The target is an isochorismatase-like domain-containing protein, and the sequence shown may be just one domain of it. The site combines a largely hydrophobic surface formed by helices with several neighbouring loops, and charged side chains line its edges. The binder is a 73-residue minibinder that lays two helices across it.

Target sequence: MAREALLVMEMLKDFVERGAPLEVPSARKILPKVKLRIEEARKKGIPVVYICDAHRAQDEEFKRWPAHAILGTKGAEVVEELKPQKTDFVVKKRRYSGFLGTDLDLLLKELKVEKLHLTGVLTNICVFFTAAEAAMRGYKVVVYRDSVAALSEKDHKFALDQLDQVLKIKVV

Starting binder sequence: QDDFDDDEEFDEFLDELMEEMMDLFEDYMKENGDGDDSEDKIEQFREFMEEFKESMRSWIRQVRERRRRRRRQ

Co-folded model of the target and the binder:
């Protein structure tokens, strides 16, 4: 019975692996917790939705950032530790929010989802903007502090505080 | 050719992103806010966006530094 969904955000090789073009070292630290939450969601029949940056080689973003997460490359794949199963969902995005320019809202409506559980990276970027937009769209949102990561502890804590205090999003 | 080393272009991108996000949040608060609390929350969100811009600047400098080291071989 799908009233909830787990979002797994940007746990891609180009962000997580050592030496990756946009490496986020703290992302490796949350891997065990994210994996556990994925396994628990599957046991409860809660849909697992991967939100994945997926660029074209010609994207204007590469004027501002090095090439990363190009559709069809290894770098755009979810890390092996969190590999999607056939029954999971993958939503590809090209902006910071998982909703902007994607099918995410349509998918969640078809699944009759009302509550979102957010994990992944970065706490103050994709996680924050997706959480904010989800709340603005009327979803109940929970963000897991031990399952999200940023480049610094300062950014991580500040974003979580803003989600809690300003947007009244549950941070656990 | 790699254009991402241009600090001025990156700063302009961040300013445009912040403007867009502030507009979205302000519209949301007009529809869903509780009056006096709305102004405080808008200011708190502005503070978040200023810190976000600083975090992005720090990140791109780290990325640029790593790339320069690799080019040196």
């Amino acid at each position: 019975m799908a009233r909830e969904a787990l979002l797994v955000m940007e746990m891609l090789k180009d962000f997580v692996e050592r030496g990756a073009p946009l490496e986020v070292p703290s992302a490796r630290k949350i891997l065990p917790k994210v994996k556990l939450r994925i396994e628990e969601a599957r046991k409860k029949g809660i849909p697992v939705v991967y939100i994945c940056d997926a660029h074209r080689a010609q994207d204007e973003e590469f004027k501002r950032w090095p090439a990363h997460a190009i559709l069809g490359t290894k770098g755009a794949e979810v890390v092996e530790e969190l590999k999607p199963q056939k029954t999971d969902f993958v939503v590809k995005k090209r902006r910071y929010s998982g909703f902007l320019g994607t099918d995410l809202d349509l998918l969640l409506k078809e699944l009759k989802v009302e509550k979102l559980h957010l994990t992944g990276v970065l706490t103050n970027i994709c996680v924050f903007f997706t959480a904010a937009e989800a709340a603005m769209r009327g979803y109940k949102v929970v963000v897991y502090r031990d399952s999200v990561a940023a480049l610094s502890e300062k950014d991580h804590k500040f974003a979580l505080d803003q989600l809690d205090q300003v947007l009244k999003i549950k941070v656990v | 050719q790699d254009d991402f080393d241009d600090d001025e272009e990156f700063d302009e991108f961040l300013d445009e992103l912040m403007e867009e996000m502030m507009d979205l949040f302000e519209d949301y608060m007009k529809e869903n806010g509780d009056g006096d609390d709305s102004e405080d929350k808008i200011e708190q969100f502005r503070e978040f966006m200023e810190e976000f811009k600083e975090s992005m600047r720090s990140w791109i400098r780290q990325v640029r530094e790593r790339r320069r080291r690799r080019r040196r071989q």

All structures and effects here are computed, so each outcome reflects how a modelled interface is judged and none comes from an experiment.

In the starting model, the binder's first helix runs from target R64 and W65, past Y96 and F129, to M136. Its second helix runs back from target V166, over F128, F158 and I125, to L22 and P66. Each variant is made from, and compared with, the best design so far, which I call the reference. Substitutions always name binder residues.

The first variant, E51→R, has lower predicted affinity than the starting design. Binder E51, on the second helix, forms a salt bridge with target K154 and rests against F158. Arginine keeps the F158 contact and pairs with target D155 instead, but it also puts a positive charge beside K154. The new salt bridge apparently does not pay for turning the old one into a repulsion, and the glutamate stays.

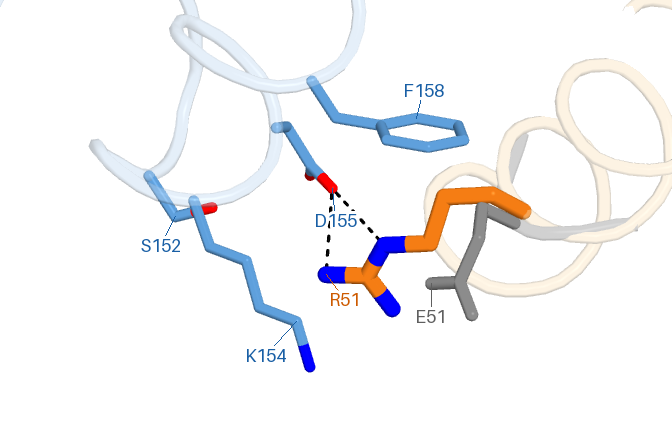
E51→R beside target K154, D155 and F158, with the old side chain in gray, the new one in orange and target residues in blue. In every panel, a dashed line is a polar contact in that particular model; some don't hold up in repeat predictions, and the text doesn't count them.

The pair F25→V/S55→L is predicted to be strongly deleterious. In the reference, F25 on the first helix lies against target M136, V166 and L167, while S55 on the second donates a hydrogen bond to target D155. The variant cannot be placed on the target with confidence, so its contacts are unknown. Valine would fill less of the hydrophobic patch, and leucine cannot hydrogen-bond to an aspartate. Either could be responsible, and neither is kept.

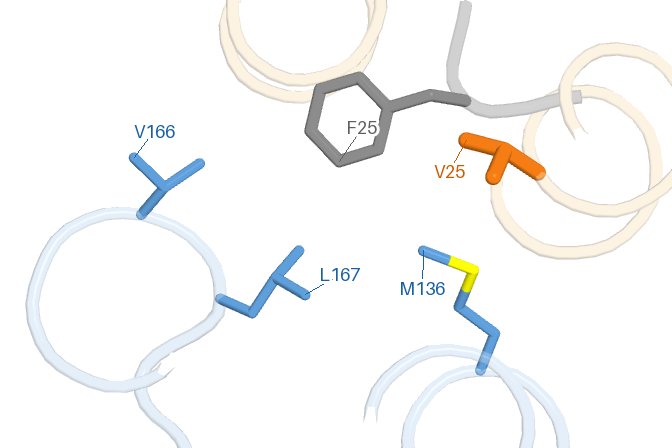
F25→V with target M136, V166 and L167.

With F48→I, predicted affinity is much lower. Binder F48 projects from the second helix into a pocket made of target N124, F128, F158, A159 and Q162. Isoleucine is hydrophobic too, but it is shorter, branched near the backbone and has no flat face to offer the two target phenylalanines. No reliable bound arrangement emerges, which suggests that the pocket needs the right shape as well as a nonpolar side chain. The starting design remains the reference.

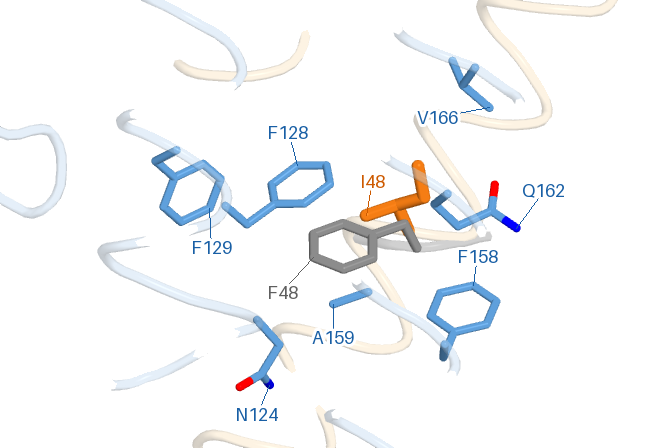
F48→I amid target residues including N124, F128, F158 and Q162.

F13→E is predicted to be beneficial. The phenylalanine, on the first helix, leans on target R64 and Y96, whereas the glutamate forms a salt bridge with R64. Other binder residues pick up contacts as well: L14 with target Y96, L24 with M136 and F45 with V166. A complementary charge seems to serve this arginine better than a ring does, and the added packing may contribute. This variant becomes the reference.

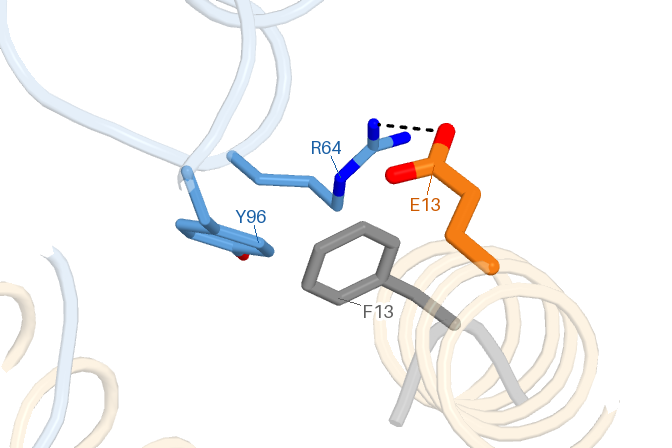
F13→E next to target R64 and Y96.

F48→K is expected to hurt badly. The model again has no trustworthy placement for the binder, so we can only reason from the pocket that the phenylalanine occupied. Lysine would remove the ring from between target F128 and F158 and bring a charge into largely nonpolar surroundings, where shedding water is costly. The substitution is dropped.

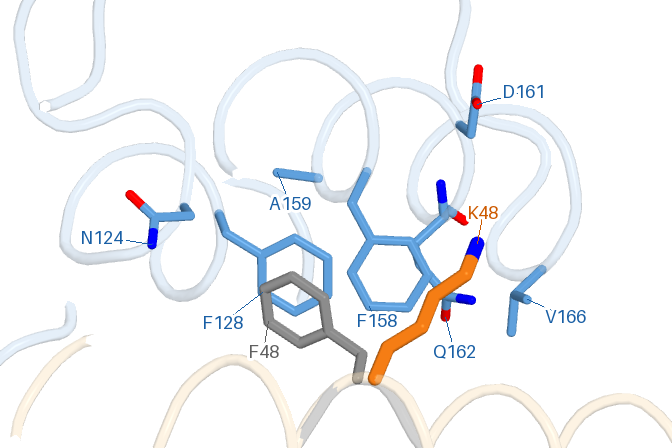
F48→K, laid onto the earlier design's pose, with target residues including F128, F158, D161 and Q162.

For D6→A/F48→Y, predicted affinity is higher. Position 6, early in the first helix, only grazes target R64 as either aspartate or alanine. Tyrosine at 48 retains the packing against target F128, F158, A159 and Q162 and adds a hydrogen bond to the backbone of N124. Meanwhile, binder E13 gains a hydrogen bond to target Y96, and L14 loses contact with that ring. Keeping the aromatic shape while adding a hydroxyl is a plausible source of the gain, but the two substitutions are not tested separately. Both are carried into the new reference.

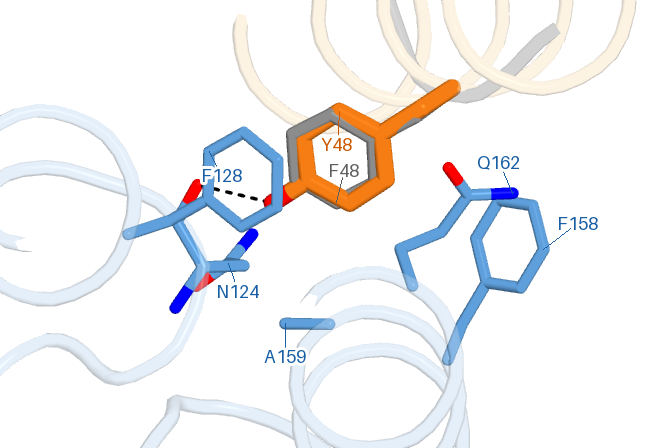
F48→Y with target N124, F128, F158, A159 and Q162.

K41→Y/V63→W lowers predicted affinity sharply. These positions lie toward opposite ends of the second helix. Binder K41 touches target V166 and sits near the like charge of K168; tyrosine gives up V166 to pack against and hydrogen-bond with K168. Binder V63 nestles against target L22, W65 and P66, whereas tryptophan keeps only P66 and reaches P21. Binder F45 gains target M136, but the E13 hydrogen bond to target Y96 and the I60 contact with target R64 disappear. The bulky tryptophan may unseat the helix from the loops, though the loss cannot be assigned to one substitution. Both are discarded.

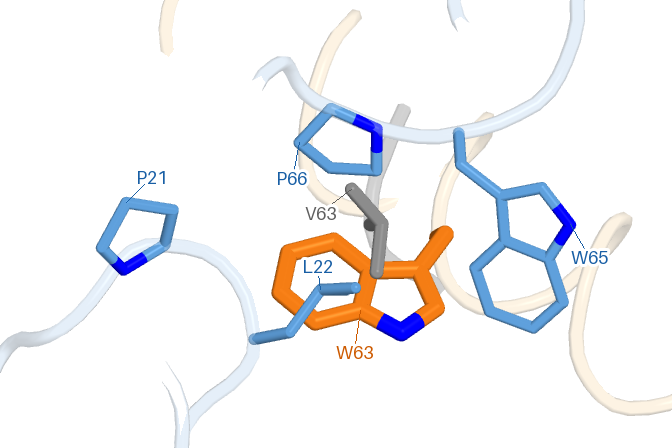
V63→W with target P21, L22, W65 and P66.

E20→I is predicted to be neutral. Binder E20, on the first helix, just brushes target L100, and isoleucine makes no lasting contact at all. Adding a hydrophobic group seems to achieve little when it has nothing to settle against, and the reference is unchanged.

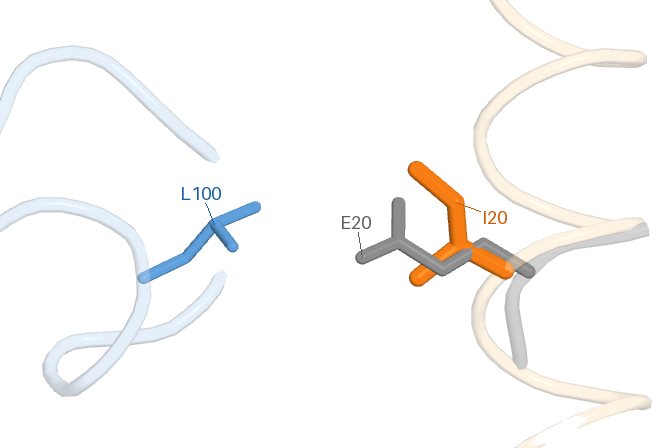
E20→I near target L100.

E13→A is expected to hurt. Alanine scarcely reaches target R64, and it loses both the salt bridge to that residue and the hydrogen bond to target Y96. A new hydrogen bond from binder R66 to the backbone of target P21 evidently does not compensate. E13 is retained, and the result argues that its earlier benefit involved the carboxylate itself, beyond the removal of a bulky phenylalanine.

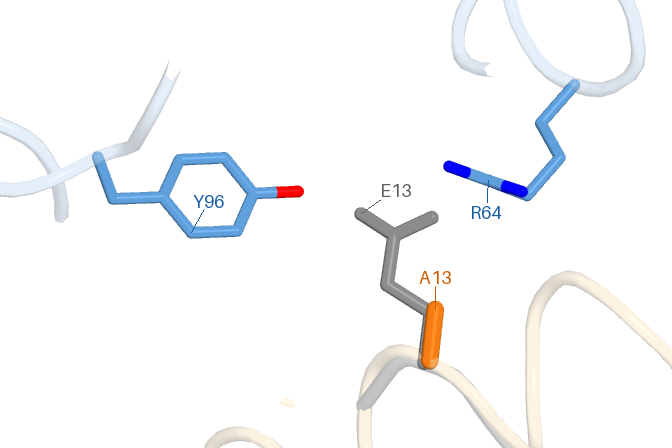
E13→A beside target R64 and Y96.

E13→W, at the same position, is predicted to be deleterious. Tryptophan lies against target R64 but reproduces neither of the glutamate's polar interactions. Binder E20 gains a salt bridge with target R95, while binder L17, M56 and I60 lose their contacts with target F129, Y96 and R64, respectively. Glutamate stays, having outdone a small side chain and two aromatic ones, most likely through charge pairing with R64.

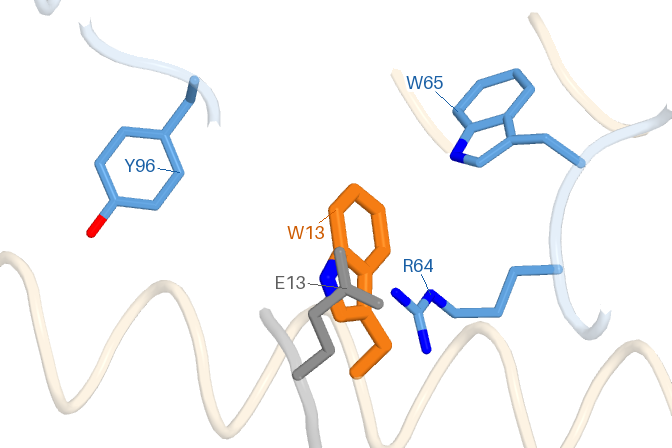
E13→W with target R64, W65 and Y96.

L17→F gives higher predicted affinity. The leucine, one turn along the first helix from E13, contacts target Y96 and F129. Phenylalanine keeps both and extends to L100, so the larger ring seems to fill this aromatic-lined patch more completely. Around it, binder L14 returns to target Y96, and binder E20 forms a salt bridge with target R95 and packs against L100. The E13 hydrogen bond to Y96 is lost, apparently an affordable price. This variant is the new reference.

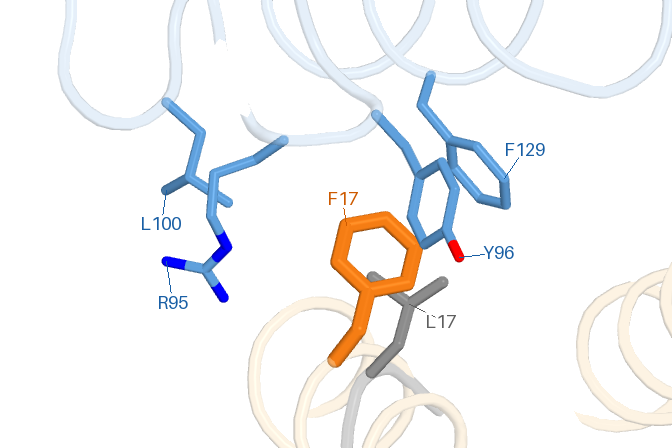
L17→F among target R95, Y96, L100 and F129.

Q44→K leaves predicted affinity essentially unchanged. On the second helix, glutamine and lysine both rest against target V166, and the added charge finds no partner. The contact probably needs only the nonpolar stem that the two side chains share. Q44 remains.

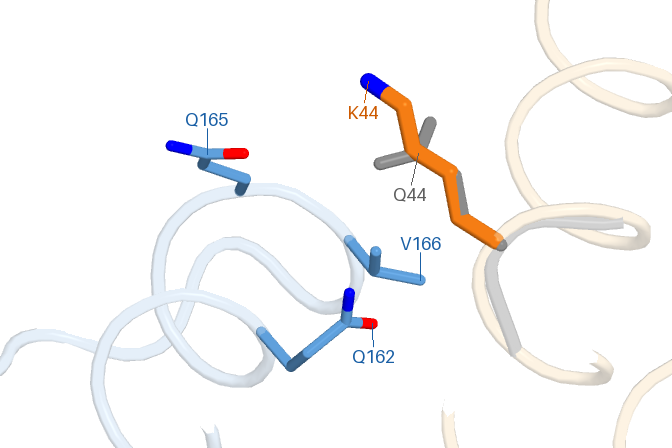
Q44→K near target Q162, Q165 and V166.

E51→R, now made in the current reference, is predicted to be neutral. Here E51 no longer has its salt bridge with target K154 and lies near the like charge of D155. Arginine exchanges that repulsion for one with K154, and both residues touch target F158. With no salt bridge to lose, the substitution plausibly costs less than it did in the starting design. It is not adopted.

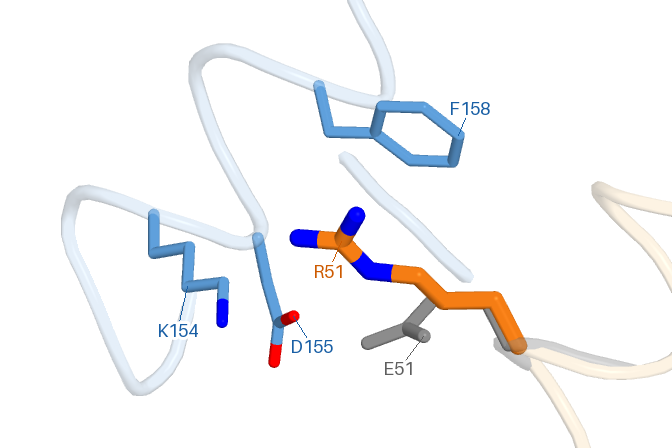
E51→R with target K154, D155 and F158.

R57→Q is expected neither to help nor to hurt. Neither side chain at this second-helix position keeps contact with the target. Binder E20 slips away from target L100 without apparent consequence, and the reference stands.

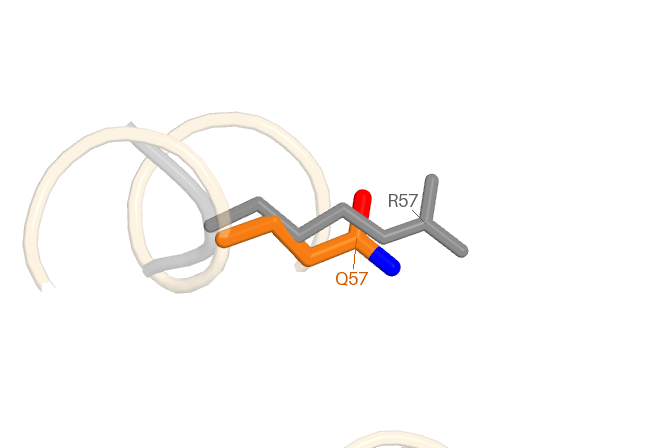
R57→Q, with no target residue close enough to be drawn.

With S58→I, predicted affinity is about the same. Serine and isoleucine both stay clear of the target, so the extra hydrophobic surface goes unused. A hydrogen bond appears between binder R70 and the backbone of target G19 but brings no evident benefit, and S58 is kept.

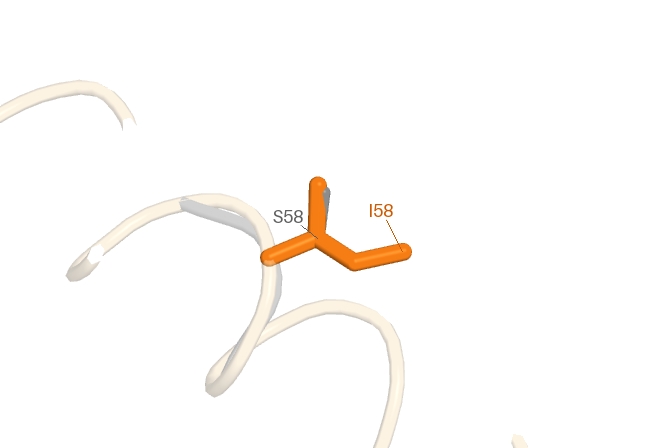
S58→I, which has no target residue near enough to show.

The best design overall is therefore the reference reached with L17→F, which carries D6→A/F13→E/L17→F/F48→Y. Its interface is modelled with confidence, and its predicted affinity is much higher than that of the starting design.

Final binder sequence: QDDFDADEEFDEELDEFMEEMMDLFEDYMKENGDGDDSEDKIEQFREYMEEFKESMRSWIRQVRERRRRRRRQ

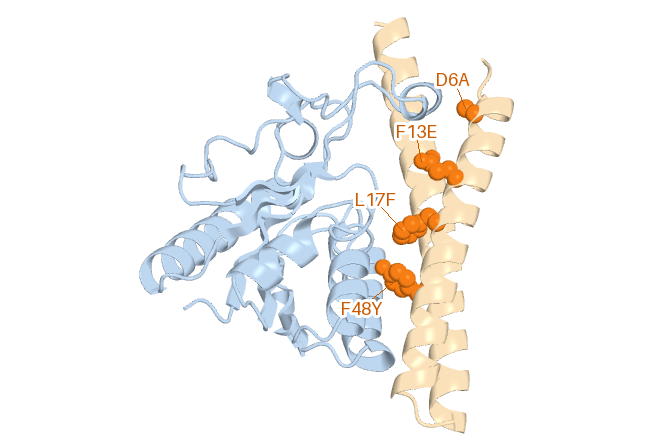
The whole final complex, with the target in pale blue, the binder in pale orange and the side chains that differ from the start as orange spheres.

For this target, the predictions favor an aromatic core with well-matched charges at its edge. Binder position 48 wants a ring against target F128 and F158, and the best design uses a tyrosine that also hydrogen-bonds to the N124 backbone. Position 17 prefers phenylalanine to leucine against target Y96, L100 and F129, and position 13 prefers glutamate facing target R64. Binder F10, M21, F45, M49, F52, M56, W59 and I60 supply much of the remaining modelled packing, although none was varied. F25, S55, K41 and V63 are prudent to keep, with the caveat that each was changed only as part of a pair.

The predictions disfavor isoleucine or lysine at 48, alanine or a large ring at 13, and arginine at 51 when it displaces a salt bridge with target K154. The substitutions tried at the peripheral positions 20, 44, 57 and 58 make little predicted difference, so the modelled preference is for side chains that match the shape and charge of a target surface they can actually reach.